User: The target is an HPt domain-containing protein from Robiginitomaculum sp.

Target sequence: MFEDDDFELPDDLAAMADAAGAALAGMGEEFAAGAEGDAGALKGHLEKAAQSVDDEGFQQNMARAFGIAHDLKGQGSTFGYNLVTEIAGHLCTLTRPQNNPGRETLPQIQVCAQALLDVLAGRIDGDGGTIGVRLRETLGIG

Starting nanobody sequence: DVQLQESGGGLVQAGGSLRLSCAASGSTLSDYYVGWWRQAPGKEREFVARIGDDGSTYLADSVKGRFTISIDSAENTLALQMNRLKPEDTAVYYCFAFKFGSYWGQGTQVTVSS

Predicted structure:
């Protein structure tokens, strides 16, 4: 941060700092809007998995849900949505193909996916404060 | 559980102002993340603005500088002051509240004529 002196603080530097802050804020909103679409697609894959009549369709949709969760986990904290990263991380654990999740796990997974949608719809950034604490407890996130 | 009821929608000329209200019963709104979404005909829902349980506000870029969101704790109502309205602001506006689950109002129509 530059301090004022006899030399006028260049308006360019103040404007550049403001523009950088605005760009970072814009990246957070751009992330949230895109992530909400991704969370909807994730939830859509879980619904398709629930309707699948065969194991191939079920596993394919669960794997796609995992992929979306993995991407959101990787991005959330970077864009100021730490709670998103935590919920998406939990979804990754629940949907990980190597764990071969069965149909009996879908209700728990769908609750987590809905929580992810709700957090994004509410633009609950950061760690979510008091609501974040209660969400972690409800979803079983340590 | 919280029940939400929107009001204040209507027809307004471009450049005009409108104030939406969302009355809550069953719970205190300041304990929730509360806000507004909107949906124009044939379009997906769009985030408008919200207030967090810590009082922090967050507005979509498309409404910054024109819309203000506030809570009246005494009346337990959420308000959206909309200034310099544009035809693009035409939509059904939904109040929402989130704490352990999400709660939505039934919506109020805002129509901005040119």
């Amino acid at each position: 941060m530059f301090e004022d002196d006899d030399f006028e603080l260049p308006d360019d530097l103040a404007a550049m700092a403001d523009a950088a802050g605005a760009a970072l804020a814009g990246m957070g909103e751009e992330f949230a809007a895109g992530a909400e679409g991704d969370a909807g697609a994730l939830k859509g894959h879980l619904e398709k998995a629930a309707q699948s009549v065969d194991d191939e369709g079920f596993q394919q949709n669960m794997a796609r849900a995992f992929g979306i969760a993995h991407d959101l986990k990787g991005q959330g904290s970077t864009f100021g949505y730490n709670l998103v990263t935590e919920i998406a991380g939990h979804l990754c654990t629940l949907t990980r193909p190597q764990n071969n999740p069965g149909r009996e796990t879908l209700p728990q997974i769908q609750v987590c996916a809905q929580a992810l949608l709700d957090v994004l719809a509410g633009r609950i950034d950061g760690d979510g404060g008091t609501i974040g604490v209660r969400l972690r407890e409800t979803l079983g996130i340590g | 559980d919280v029940q939400l009821q929107e009001s204040g929608g209507g027809l307004v000329q471009a450049g005009g102002s409108l104030r939406l209200s969302c009355a809550a019963s069953g719970s205190t709104l300041s304990d929730y993340y509360v806000g507004w979404w909107r949906q124009a005909p044939g379009k997906e829902r769009e985030f408008v603005a919200r207030i967090g349980d810590d009082g922090s506000t967050y507005l979509a870029d498309s409404v910054k500088g024109r819309f203000t969101i506030s809570i009246d704790s005494a009346e337990n109502t959420l308000a959206l002051q909309m200034n310099r309205l544009k035809p693009e602001d035409t939509a059904v506006y939904y109040c929402f509240a989130f704490k352990f689950g999400s709660y939505w109002g039934q919506g109020t129509q805002v129509t901005v004529s040119s």

Advisor: All structures and binding outcomes here come from computational prediction, not from laboratory measurement.

User: With residues numbered sequentially along each chain, what does Y33R+F96S do to the nanobody?

Advisor: Y33 in CDR1 rests against the target's I124 and I131, and F96 in CDR3 lies on its G122. Predicted binding is reduced, so the starting design remains the parent, the best design so far. The variant has no reliable placement on the target. Trading two rings for a charged and a small polar side chain probably costs nonpolar packing, though neither change is tested alone.

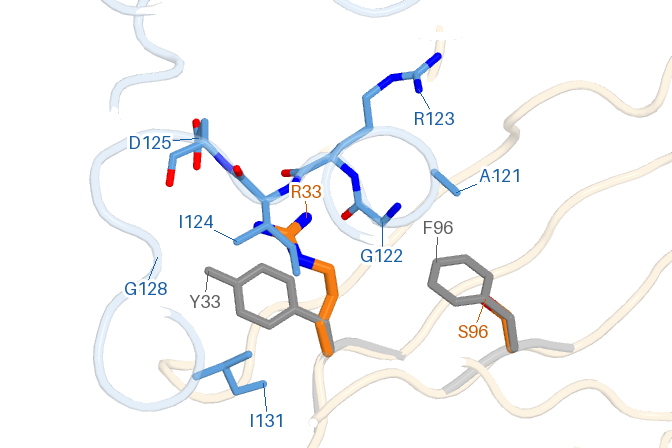
Y33R+F96S laid onto the parent's pose near target G122, I124 and I131, with old side chains gray, new ones orange and target residues blue. Only one of the repeated predictions is pictured each time, with dashes for its possible hydrogen bonds; only those that persist from model to model count as bonds in the text.

User: What about Y58D+S102Y?

Advisor: In CDR2, Y58 hydrogen-bonds to target E29 and Y81 and leans on R123, while S102 in CDR3 hydrogen-bonds to target D118. This variant ranks lower, and its binding geometry is uncertain. An aspartate may be repelled by E29, or the new tyrosine may fit poorly beside D118, but the two effects cannot be separated.

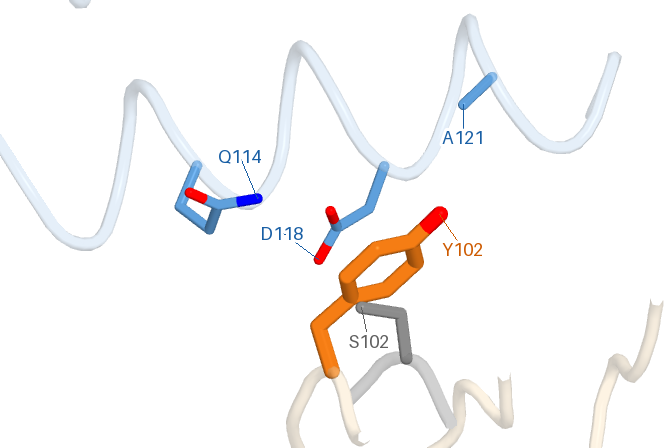
S102Y beside target Q114, D118 and A121.

User: How does R50S fare?

Advisor: R50 in CDR2 forms a salt bridge with target D125 and a hydrogen bond to the backbone of target R123. The change is predicted to weaken binding, and no dependable complex emerges. Serine is uncharged and much shorter, so it probably keeps neither interaction.

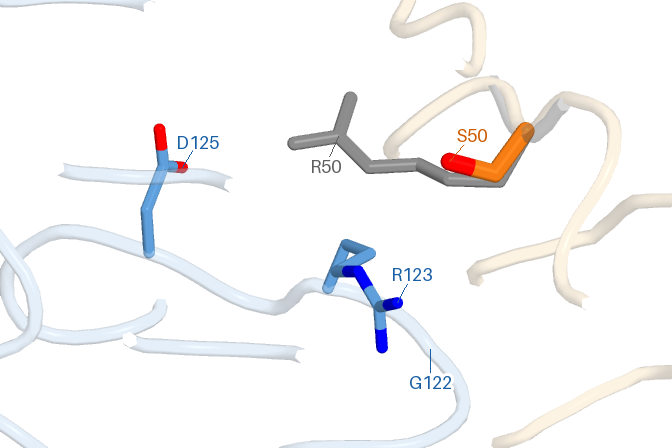
R50S laid onto the parent's pose, with target G122, R123 and D125.

User: And F98N?

Advisor: The ring of F98 in CDR3 touches target D118 and a hydrophobic patch made of I124, I131 and L135. With asparagine, predicted binding is reduced. The nanobody is not placed with confidence, plausibly because an amide gives up hydrogen bonds to water and gains little from these nonpolar neighbors.

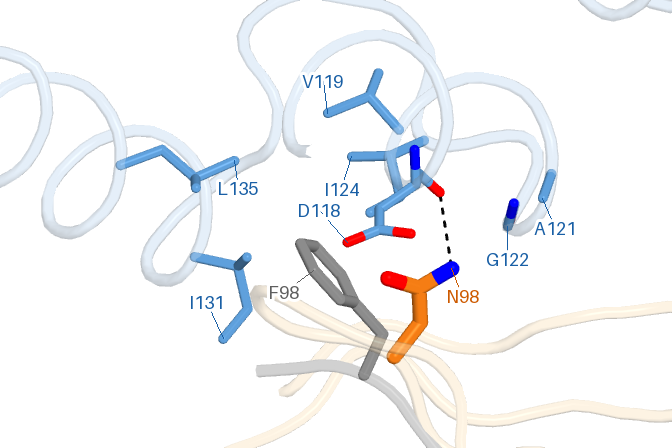
F98N among target D118, I124, I131 and L135.

User: What happens with F100W?

Advisor: F100, also in CDR3, lies against target R134. The variant ranks lower, with a pose too uncertain to read contacts from. Tryptophan can generally stack well on arginine, so the trouble may be the size or shape of its double ring.

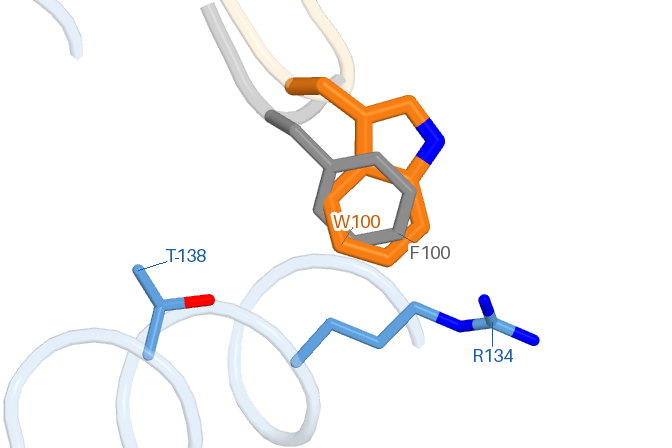
F100W near target R134 and T138.

User: What does F98Y do?

Advisor: It adds a hydroxyl to the ring that meets target D118, I124, I131 and L135. This is predicted to weaken binding, and the nanobody finds no clear position. The hydroxyl may crowd the site or bring a polar group into surroundings that offer it no partner.

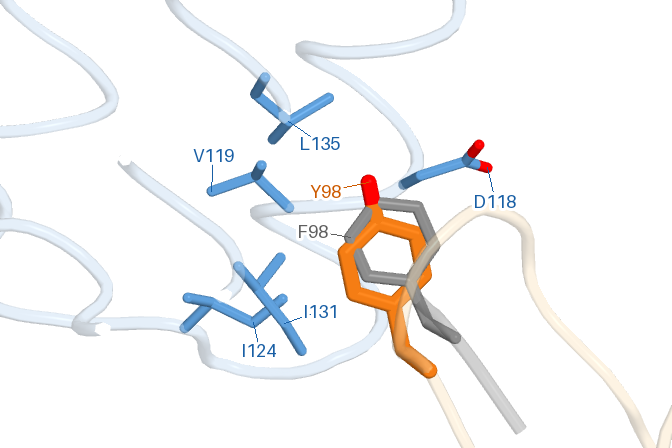
F98Y with target D118, I124, I131 and L135.

User: How about R50K+S102D?

Advisor: R50 holds the target's D125 and R123 backbone, and S102 hydrogen-bonds to its D118. Predicted binding is reduced, with no trustworthy pose to inspect. Lysine keeps the charge but lacks arginine's broad array of hydrogen-bond donors, while aspartate puts a negative charge near D118. Either could be responsible.

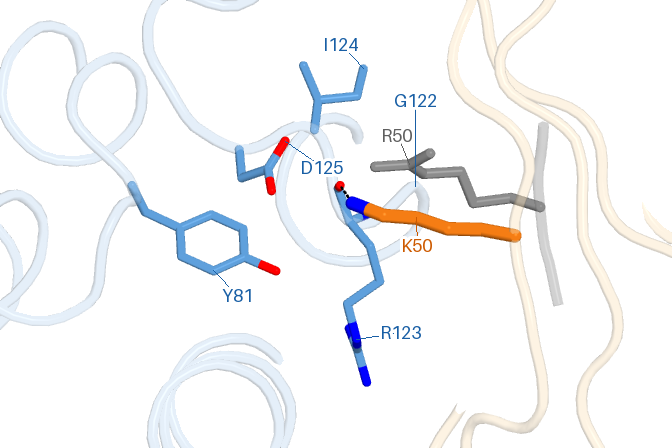
R50K near target R123 and D125.

User: What comes of F98V?

Advisor: This removes the ring lying against target D118, I124, I131 and L135. Predicted binding is greatly improved, and the variant becomes the parent. V98 touches target D118 and G122, giving up direct contact with the hydrophobic patch, so the contacts alone do not explain the gain. Since asparagine and tyrosine both rank lower, a reasonable inference is that a compact, nonpolar side chain lets CDR3 sit more comfortably.

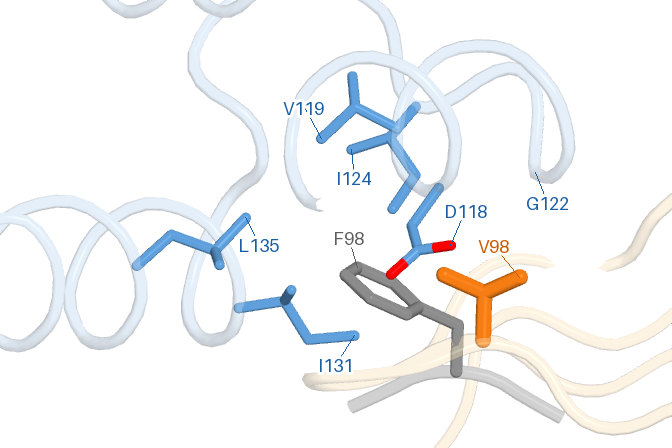
F98V amid target D118, G122, I124, I131 and L135.

User: On that parent, what does Y58L+F100V do?

Advisor: Here Y58 hydrogen-bonds to target E29 and rests on R123, and F100 contacts target R134 and L135. The pair is predicted to strengthen binding, and both changes carry forward. L58 keeps the R123 contact without the hydrogen bond, V100 retains R134 and L135, and the binder's S102 now also presses against target D118. Smaller aliphatic side chains seem sufficient at both sites, although neither change can be credited alone.

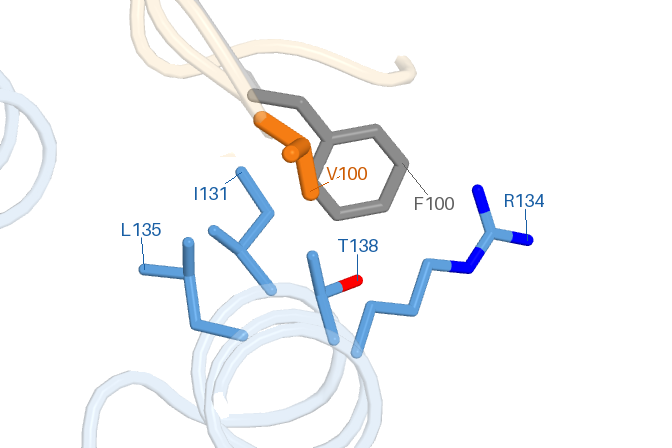
F100V beside target I131, R134, L135 and T138.

User: What is the effect of Y32S?

Advisor: Y32 in CDR1 only grazes target I131. The variant ranks lower than the parent. S32 makes no consistent contact with the target, and the binder's D53 loses its contact with I131. The tyrosine may therefore act indirectly, by supporting the neighboring loops.

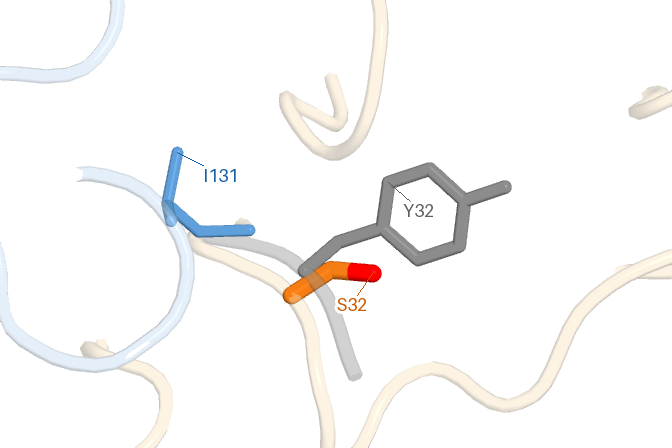
Y32S with target I131.

User: And D53E+V100M?

Advisor: D53 in CDR2 touches target I131, and V100 touches target R134 and L135. Predicted binding is essentially unchanged, so the parent stays. E53 lies against target T130 and I131 and hydrogen-bonds to their backbone, while M100 additionally reaches target T138. The binder's S102, however, stops packing against D118. That loss, or the cost of ordering longer, flexible side chains, may offset the new contacts.

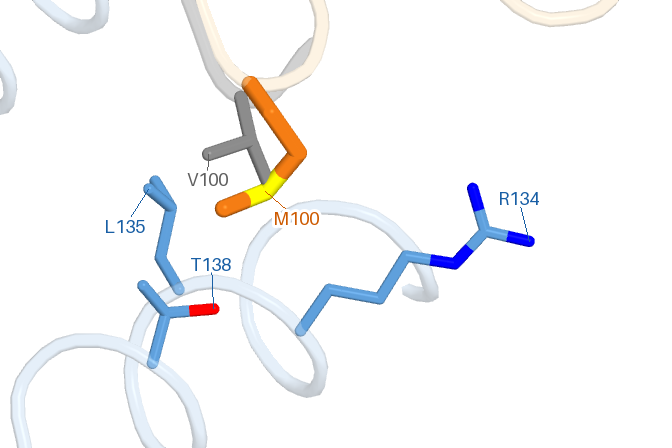
V100M near target R134, L135 and T138.

User: What does K99A do?

Advisor: K99 in CDR3 rests on target I131, with its positive charge close to that of target R134. Predicted binding is improved, making this the new parent. A99 still touches I131, and the binder's V100 gains contact with target T138. The likely reason is that alanine removes the repulsion while preserving the nonpolar contact.

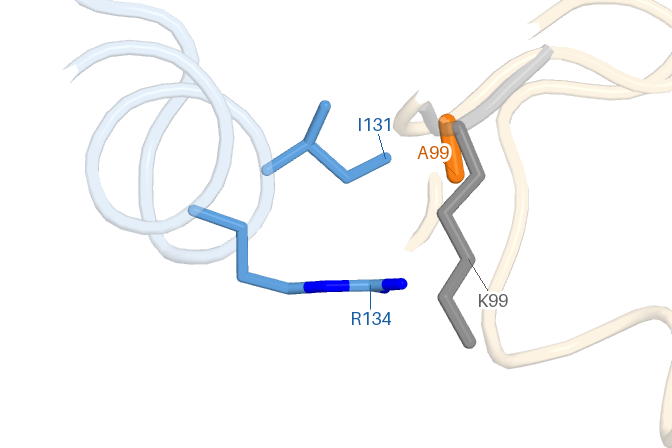
K99A beside target I131 and R134.

User: How does Y33I+S102H compare?

Advisor: Y33 covers target I124 and I131, and S102 both touches and hydrogen-bonds to target D118. The variant ranks far lower. I33 keeps both isoleucine contacts and adds target G122, while H102 keeps the D118 interactions and adds target Q114. The binder's framework W104 loses its contact with target A121. These contacts do not explain so large a drop, and which change causes it is unresolved.

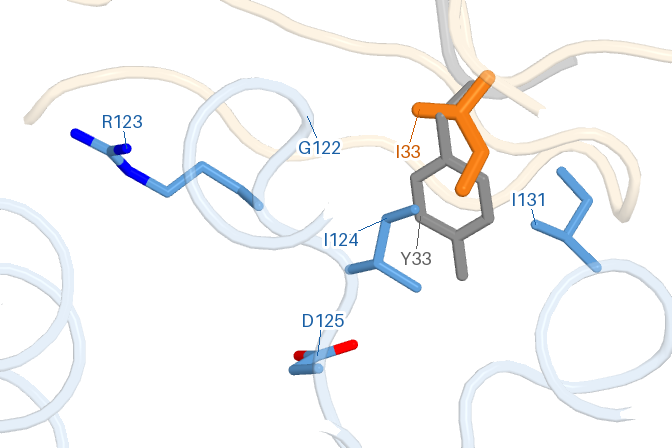
Y33I near target G122, I124 and I131.

User: What about S102F alone?

Advisor: It replaces the serine that sits against target D118 and hydrogen-bonds to it. Predicted binding is about the same, and the parent is kept. F102 lies against target D118 and A121 with no hydrogen bond. Elsewhere, the binder's V98 gains target I124 and its W104 loses A121. Added packing may compensate for what is lost, which suggests that this hydrogen bond is dispensable.

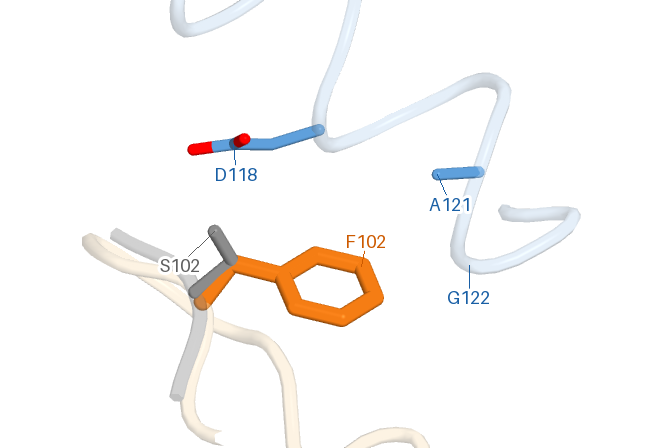
S102F with target D118, A121 and G122.

User: How does V98I fare?

Advisor: V98 contacts target D118 and G122. With one more carbon there, the variant ranks about level with the parent, so valine stays. I98 touches target D118 and A121, while the binder's W37 and S102 lose their packing against R123 and D118, respectively. The result fits the idea that this site suits a branched, nonpolar side chain smaller than phenylalanine.

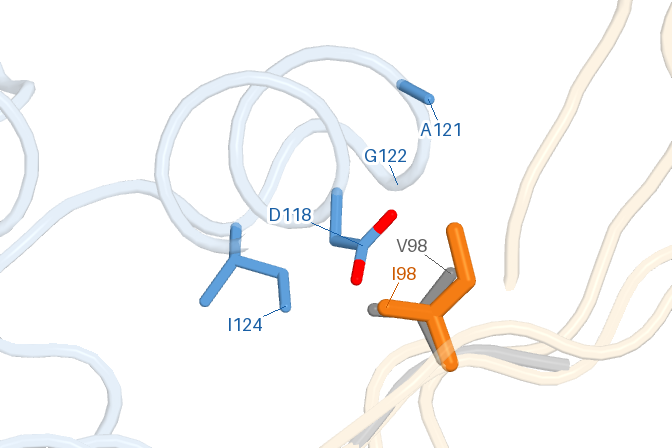
V98I among target D118, A121, G122 and I124.

User: What happens with R50Y+G101L?

Advisor: R50 pairs with target D125 and bonds to the R123 backbone, while G101 in CDR3 just brushes target D118. Predicted binding is sharply reduced, and no convincing bound arrangement appears. Tyrosine cannot form the salt bridge, and leucine may crowd the loop or disfavor a backbone shape that glycine allows. Either or both could contribute.

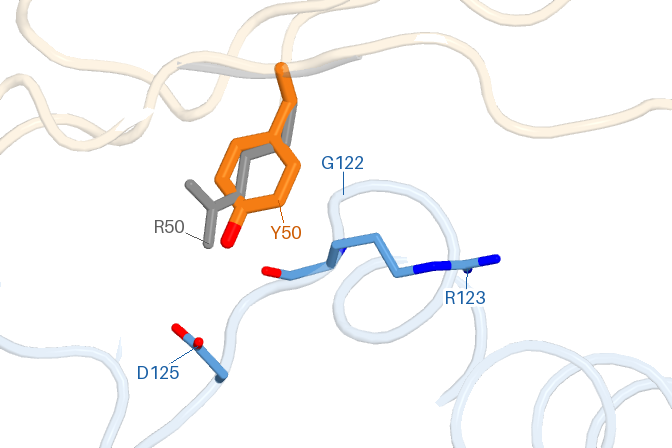
R50Y laid onto the parent's pose, beside target G122, R123 and D125.

User: And F96Y?

Advisor: F96 lies on target G122, where the lack of a side chain lets a ring approach the backbone. Adding the hydroxyl is predicted to weaken binding. Y96 keeps that contact and hydrogen-bonds to the G122 backbone, while the binder's V98 gains target I124 and its W104 loses A121. The same two shifts accompany S102F without a penalty, so a likelier cause is that the new bond does not repay the cost of taking the hydroxyl out of water.

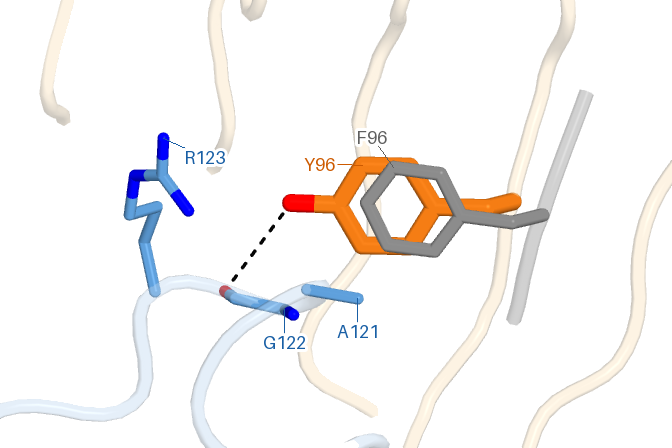
F96Y near target A121, G122 and R123.

User: Which design ranks highest overall?

Advisor: The one carrying Y58L+F98V+K99A+F100V. Its predicted binding is greatly improved over the start, and its interface is modelled with confidence.

Final sequence: DVQLQESGGGLVQAGGSLRLSCAASGSTLSDYYVGWWRQAPGKEREFVARIGDDGSTLLADSVKGRFTISIDSAENTLALQMNRLKPEDTAVYYCFAVAVGSYWGQGTQVTVSS

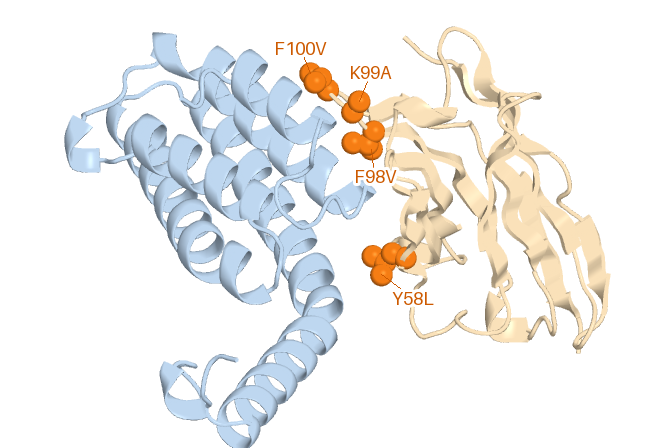
The whole final complex, with the target pale blue, the binder pale orange and the side chains of Y58L+F98V+K99A+F100V as orange spheres.

User: What does this target want from a binder?

Advisor: The predictions favor compact, nonpolar side chains in CDR3. The clearest cases are valine or isoleucine at binder position 98, against target D118, and alanine at 99, which touches target I131 without bringing a positive charge near R134. Valine at 100, against target R134, L135 and T138, is favored together with leucine at CDR2 position 58, against target R123.

Around these, the predictions favor keeping the binder's F96 on target G122, its R50 paired with target D125 and the R123 backbone, and its Y32 as a probable loop support. Y33 on target I124 and I131 also appears worth keeping, though it is only replaced alongside other changes. The framework contributes through W37, R45, F47 and W104, which together meet target E36, A121 and R123, but no variant tests them. Binder position 102 accepts either serine or phenylalanine beside target D118.

The predictions argue against aromatic or polar side chains at binder position 98, tryptophan at 100, a hydroxyl on the ring at 96, and replacing R50. Extra contacts or hydrogen bonds do not by themselves improve predicted binding here, and side chain size and charge appear to be better guides.